A nanobody against a bacterial PIN-family toxin

A phenylalanine in a loop marks the site on our target, a putative PIN-family toxin from a bacterial toxin-antitoxin system. The helices around it carry both hydrophobic and acidic side chains. Every structure here is computed, and each effect reflects a model's assessment of the interface, with nothing measured.

The target: MTIAPKRKPVRVVVDTNVLISAILFGGNPERLLDLAEEGRIQLILSPEIIDEMKGVLMKKFGFDRNMVESVASFVQELSEMVVPSQKLKIIRRDADNRILECAIEGGASCIISGDKRHILPLKEFRGIKILSPSDFLKFMESEV

The starting nanobody: EVQLVESGGGLVQAGGSLRLSCVASGIVSGRRLMAWYRQPPGNERDWVATIVYRFTQYADSVKGRFTVSRDNAKNTLYLQMNSLEPEDTATYYCWDGRNQIWGQGTLVTVSS

Modelled complex:
Amino acid sequence: MTIAPKRKPVRVVVDTNVLISAILFGGNPERLLDLAEEGRIQLILSPEIIDEMKGVLMKKFGFDRNMVESVASFVQELSEMVVPSQKLKIIRRDADNRILECAIEGGASCIISGDKRHILPLKEFRGIKILSPSDFLKFMESEV
Amino acid sequence: EVQLVESGGGLVQAGGSLRLSCVASGIVSGRRLMAWYRQPPGNERDWVATIVYRFTQYADSVKGRFTVSRDNAKNTLYLQMNSLEPEDTATYYCWDGRNQIWGQGTLVTVSS
Repeated sequence: MTIAPKRKPVRVVVDTNVLISAILFGGNPERLLDLAEEGRIQLILSPEIIDEMKGVLMKKFGFDRNMVESVASFVQELSEMVVPSQKLKIIRRDADNRILECAIEGGASCIISGDKRHILPLKEFRGIKILSPSDFLKFMESEV
Repeated sequence: EVQLVESGGGLVQAGGSLRLSCVASGIVSGRRLMAWYRQPPGNERDWVATIVYRFTQYADSVKGRFTVSRDNAKNTLYLQMNSLEPEDTATYYCWDGRNQIWGQGTLVTVSS
């Protein structure tokens, strides 16, 4: 074998704000989309995360229905969709439990979040690493 | 401050083609969410096409006839419109998702 085996993509769940930042504002969240297109990570999403994203786009950013559905179609094309079967009550802010549920159902290795108050302080959950976008990118660079 | 200026509209016969341009002032990310909308006379503004990264999406009414693209070096978004129909008559607007701003619009009239 003169060609090394292709490495499996790192399976990741991103919180809703990281996902929206990747699409609208760029920066480190946007680089996650580059990694997904390169096949180095596999984004994992759930209907609950998609619905939360749609709600934020409509309420906070004023997107009309067609634009919201267009963005949803884009992120679904880039992702593996899972349907969590369990409801968790780990984090006091219940919407954040949807992130944990998605990560468990999807067999994610990492959760990527900028939430310094609720998600990041967990540091890990059932073997799943919880990293900021910047720390995750540093982790990916060390995996070369 | 980002401003969007559309151009390329005009009068064209059914079956014809036009290419619309939307030039953005200031720095615009080449991966940014942008879109084309159109407002037919006396009607509401309708979504036409979206571009984000390499992904494009189109309204059913224009699929196969319209193509959205961009030239990042020129900060320009394009809409290539082929096989135009009278129902395509509208003012066409460029939209930038980051700043949530609209251009002033360019009128396309398709005569039968």

That phenylalanine is the target's Phe63. Nanobody positions are numbered sequentially, without an antibody scheme. Each candidate makes substitutions in the parent, the best nanobody so far, and is compared with it.

1. The binder's Leu33, in CDR1, rests against the target's Phe63, Met67 and Val71, so what does L33Y do? Predicted binding is greatly reduced. Tyrosine keeps Phe63 but trades the other two for Leu24, and the binder's Thr50 loses its hydrogen bond to target Ser70. The ring is probably too bulky for this hydrophobic patch.

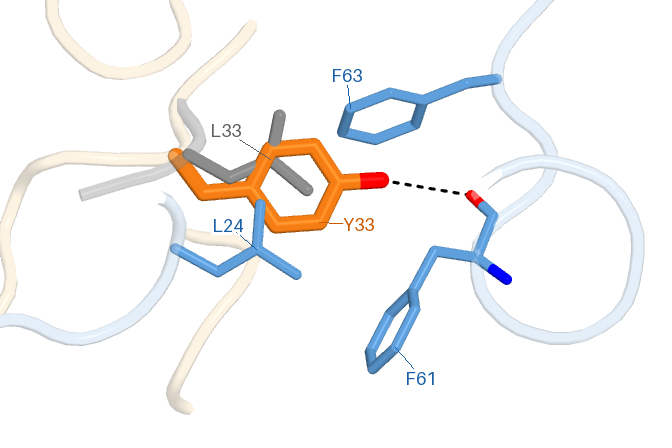
L33Y near target Leu24, Phe61 and Phe63, with the old side chain gray, the new one orange and target residues blue. In every panel, a dashed line is a polar contact in that particular model; the text counts only contacts that most of the models share.

2. What follows from Q100D in CDR3, where glutamine touches the target's Phe61 and Phe63? The candidate is predicted to bind far worse. Aspartate finds no stable partner and the nanobody shifts, plausibly because a short, charged side chain is a poor neighbour for aromatic rings.

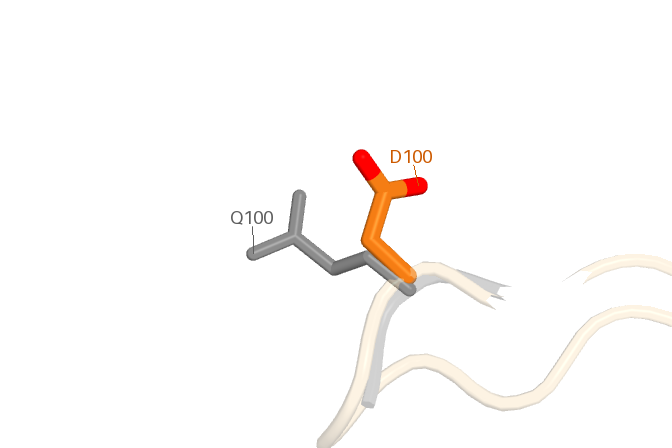
Q100D in close-up.

3. Thr50 in CDR2 hydrogen-bonds to the target's Ser70, so how does T50M fare? It is predicted to impair binding severely. Methionine reaches target Phe63 and Met67, but the pose moves and the binder's Leu33 loses its original hydrophobic partners. The longer side chain may compete with that leucine for space.

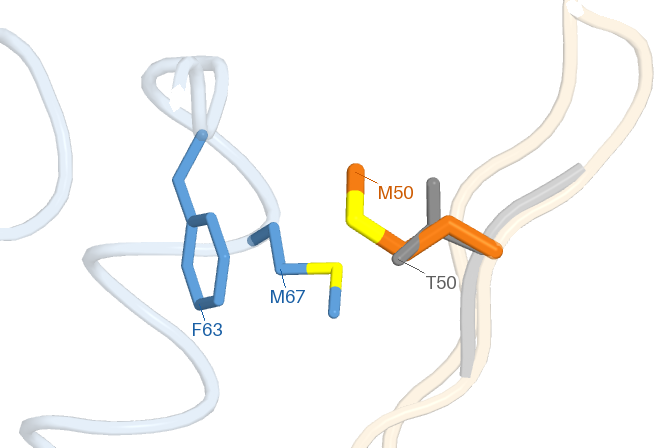
T50M beside target Phe63 and Met67.

4. What about V52K, replacing a CDR2 valine that leans on the target's Phe74? Predicted binding is improved, and this becomes the parent. Lysine lies along target Ile23 and Phe74, hydrogen-bonds to the Ile23 backbone and forms a salt bridge with Glu30. Its hydrocarbon stem seems to preserve the packing while its amine reaches polar partners.

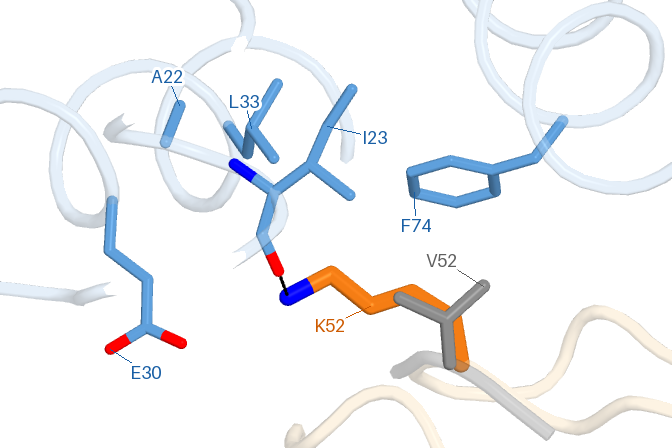
V52K among target Ile23, Glu30 and Phe74.

5. In CDR2, Tyr53 touches target Leu33 and Phe74 and hydrogen-bonds to Asp34, while the binder's Gln100 meets Phe63. What do Y53M and Q100Y do together? They reduce predicted binding. Methionine contacts target Leu33, Asp34 and Glu37 without that hydrogen bond, and the new tyrosine bonds to the backbone of target Gly62. Losing Tyr53 may be the cost, though either substitution could be responsible.

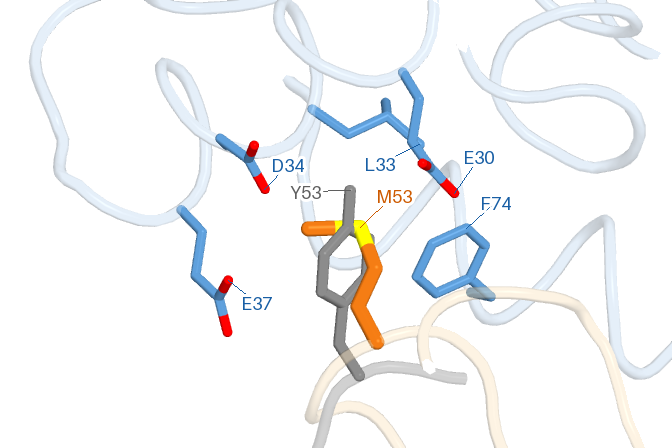
Y53M with target Leu33, Asp34, Glu37 and Phe74.

6. How does K52A fare, given the lysine's contacts with target Ile23, Glu30 and Phe74? Predicted binding is sharply reduced. Alanine makes no lasting contact, and the neighbouring Tyr53 loses its bond to target Asp34. A methyl group is apparently too short to span the gap.

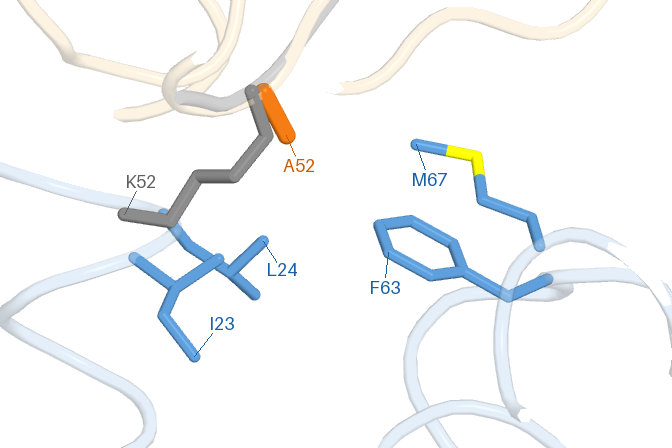
K52A with target Ile23, Leu24, Phe63 and Met67.

7. Phe55 in CDR2 covers target Ser73, Phe74 and Glu77, and the binder's Gln100 touches Phe63. What comes of F55T with Q100L? The pair is predicted to bind much worse. Leucine still meets Phe63, whereas threonine retains only Phe74. That suggests the missing ring matters, although this candidate cannot separate the two effects.

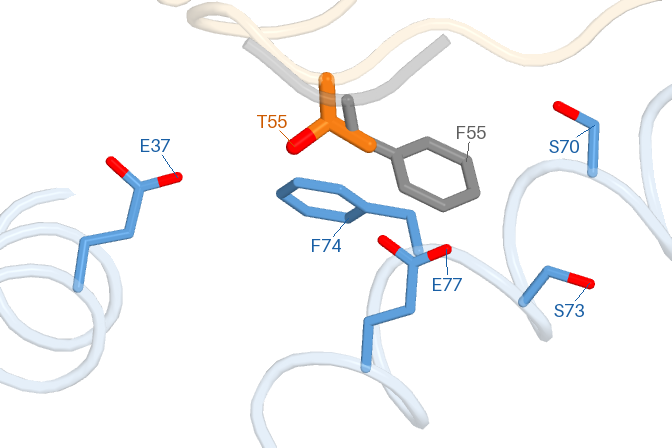
F55T near target Ser73, Phe74 and Glu77.

8. Arg31 in CDR1 forms a salt bridge with target Asp34, and Gln57 in CDR2 lies against Ser70. What happens with R31K and Q57M? The candidate is predicted to bind better, and both substitutions join Lys52 in the parent. Lys31 keeps the bridge and touches target Glu30, methionine stays on Ser70, and the binder's Leu33 regains a contact with Met67 that was lost with V52K. A closer fit may explain the gain, but neither substitution can claim it alone.

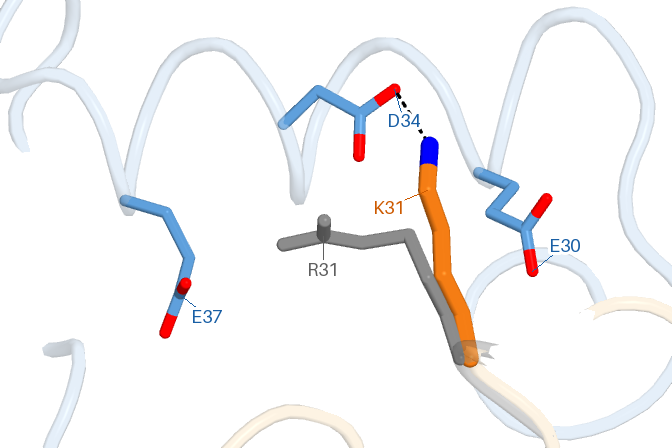
R31K facing target Glu30, Asp34 and Glu37.

9. Ala35 in CDR1 only grazes the target's Met67, so what does A35V bring? Predicted binding is greatly reduced. Valine does pack against Met67, but the binder's Leu33 loses target Phe63 and Val71, and its Thr50 loses packing against Ser70. The extra bulk probably pries neighbouring contacts apart.

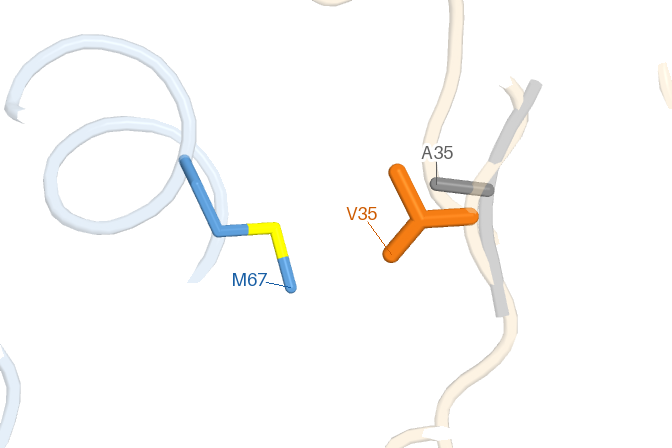
A35V next to target Met67.

10. With the binder's Met57 on target Ser70 and its Gln100 on Phe63, what do M57Q and Q100D do? They are predicted to impair binding heavily. No reliable pose emerges, so contacts cannot explain this. Aspartate is the likelier cause, given its earlier effect alone.

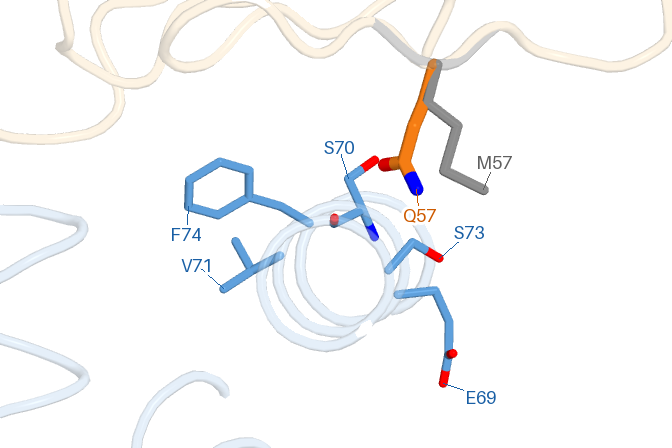
M57Q overlaid on the parent's pose, near target Ser70, Ser73 and Phe74.

11. The binder's Tyr53 now hydrogen-bonds to target Asp34 and the Glu30 backbone, and touches Leu33, Glu37 and Phe74. What if Y53R accompanies M57Q, at the Ser70 contact? Predicted binding is essentially unchanged, and the parent stays. Arginine loses Phe74 but keeps the backbone bond and forms salt bridges with Asp34 and Glu37, while glutamine hydrogen-bonds to Ser70. New polar contacts may offset lost packing.

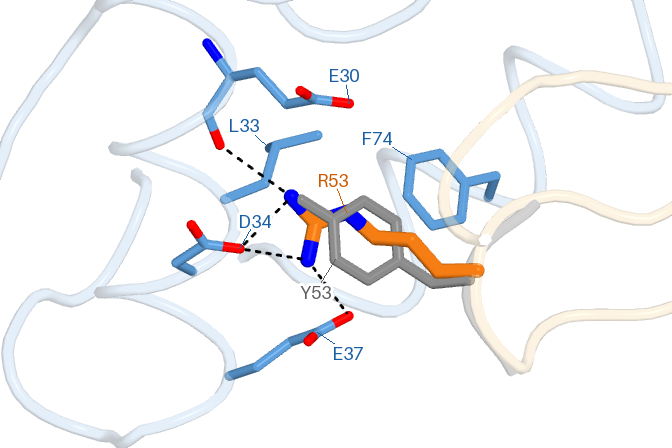
Y53R among target Glu30, Leu33, Asp34 and Glu37.

12. What does F55N do alone, replacing the ring that spans target Ser73, Phe74 and Glu77? This candidate is predicted to bind worse. Asparagine, like threonine, holds only Phe74, which supports the idea that this stretch of helix suits a broad side chain.

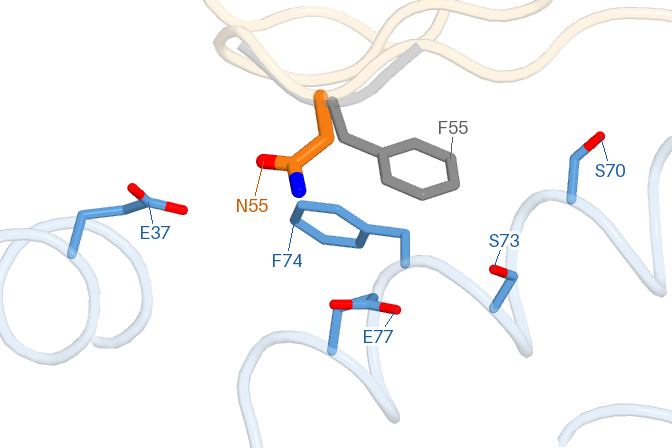
F55N beside target Ser73, Phe74 and Glu77.

13. In CDR3, Trp95 sits on target Phe63 and Met67, while Arg98 touches target Phe25, bonds to the Leu24 backbone and pairs with Glu30. How do W95M and R98L fare? Predicted binding is reduced. Methionine keeps only Met67, and leucine contacts Leu24 and Phe25 without arginine's polar bonds. Either loss could account for the result.

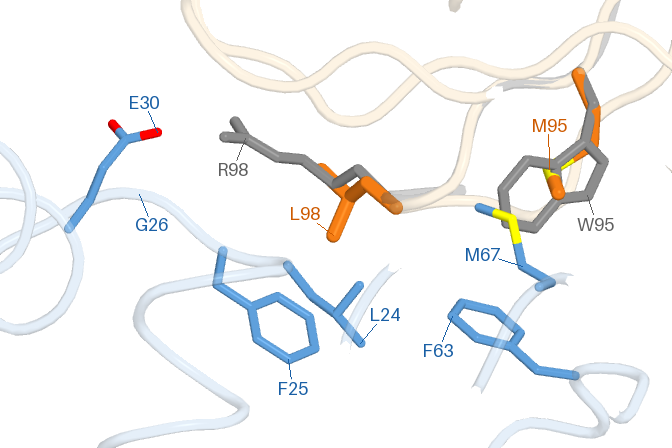
W95M and R98L with target Leu24, Phe25, Glu30, Phe63 and Met67.

14. Back at the binder's Leu33, against target Phe63, Met67 and Val71, what does L33W do? It is predicted to impair binding severely. The model cannot place the nanobody with confidence, but the tyrosine result suggests that large rings crowd this position.

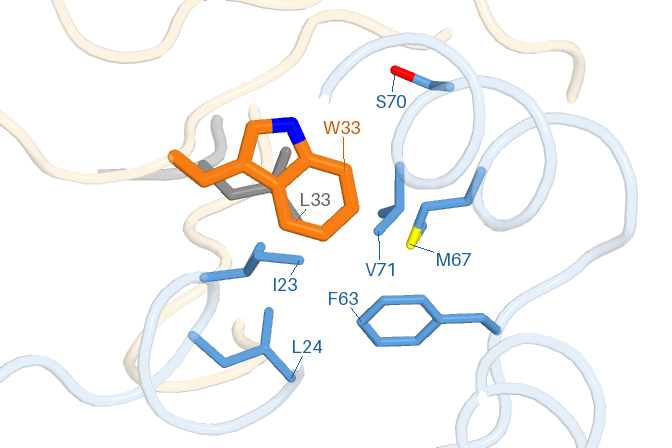
L33W near target Phe63, Met67 and Val71.

15. What if L33W, at that same patch, comes with R98L, replacing the arginine that meets target Leu24, Phe25 and Glu30? The candidate is predicted to bind far worse than the parent. Its pose is too uncertain to read, and tryptophan alone is probably enough to explain the drop.

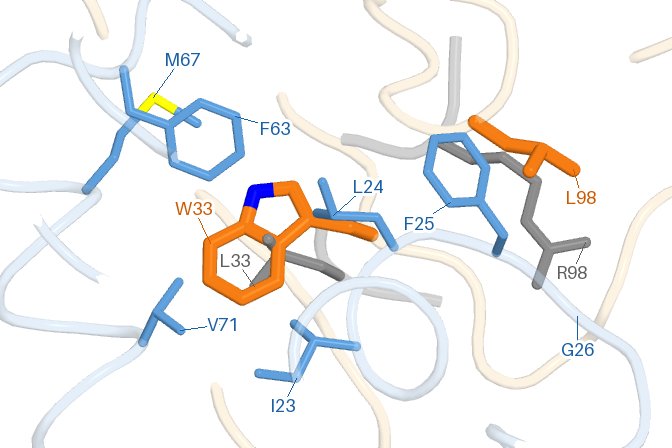
L33W and R98L with target Leu24, Phe25, Phe63 and Met67.

16. The binder's Lys31 touches target Glu30 and pairs with Asp34, so what follows from K31H? Predicted binding is about the same, and the parent is kept. Histidine only brushes those residues, while the binder's Thr50 picks up target Met67. The salt bridge appears dispensable here.

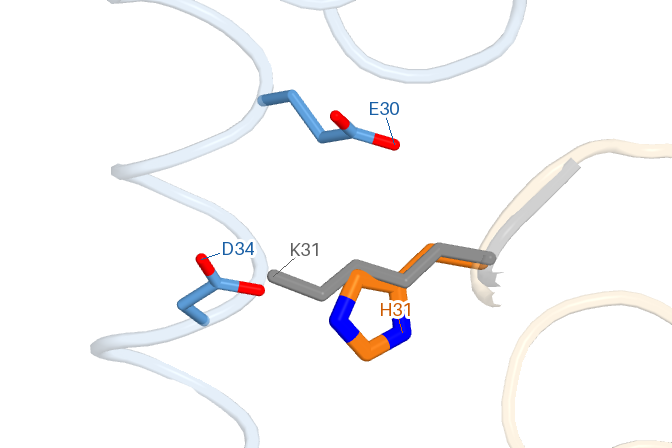
K31H facing target Glu30 and Asp34.

17. The parent's Lys52 contacts target Ile23 and Phe74, and its Arg98 engages Leu24, Phe25 and Glu30. What do K52V and R98E do? They leave predicted binding roughly unchanged, and neither is carried forward. Valine retains Phe74, glutamate lies against Leu24 and Phe25, and the binder's Leu33 gains target Ile23 and Leu24. That repacking may compensate for the lost polar bonds, so lysine's earlier advantage may depend on its surroundings.

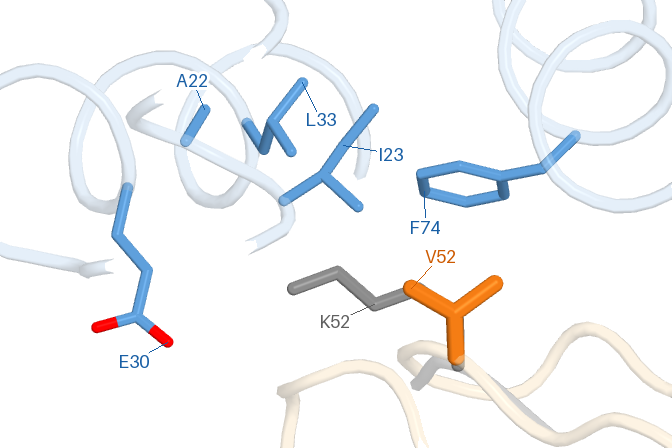
K52V among target Ile23, Glu30 and Phe74.

The best design is candidate 8, carrying R31K, V52K and Q57M. It has a confidently modelled interface and is predicted to bind far better than the starting nanobody.

Its sequence: EVQLVESGGGLVQAGGSLRLSCVASGIVSGKRLMAWYRQPPGNERDWVATIKYRFTMYADSVKGRFTVSRDNAKNTLYLQMNSLEPEDTATYYCWDGRNQIWGQGTLVTVSS

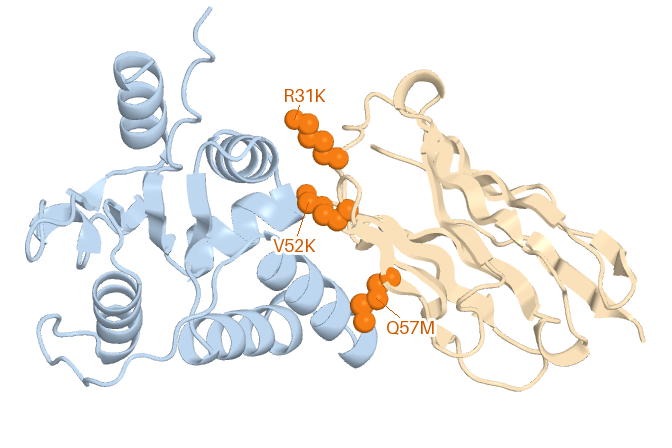
The final complex, with the target pale blue, the binder pale orange and the substituted side chains as orange spheres.

So what does this target want? Around its Phe63, Met67 and Ser70, the predictions favor a close fit from the binder: leucine at 33, a small alanine at 35 and a hydrogen-bonding threonine at 50. They also favor keeping the binder's Phe55 over target Ser73, Phe74 and Glu77, and probably its Trp95 over Phe63. The framework residues Tyr37 and Trp47 and the CDR2 residue Arg54 make contacts too, but are untested.

Toward the target's acidic Glu30, Asp34 and Glu37, the predictions favor long side chains that donate hydrogen bonds, such as lysine at 52 and tyrosine or arginine at 53. Lys31 and Met57 help as a pair, though binder positions 31, 57 and 98 accept alternatives in some combinations. The choices to avoid, as modelled, are large rings at 33, extra bulk at 35 or 50, alanine at 52, small polar residues at 55 and aspartate at 100.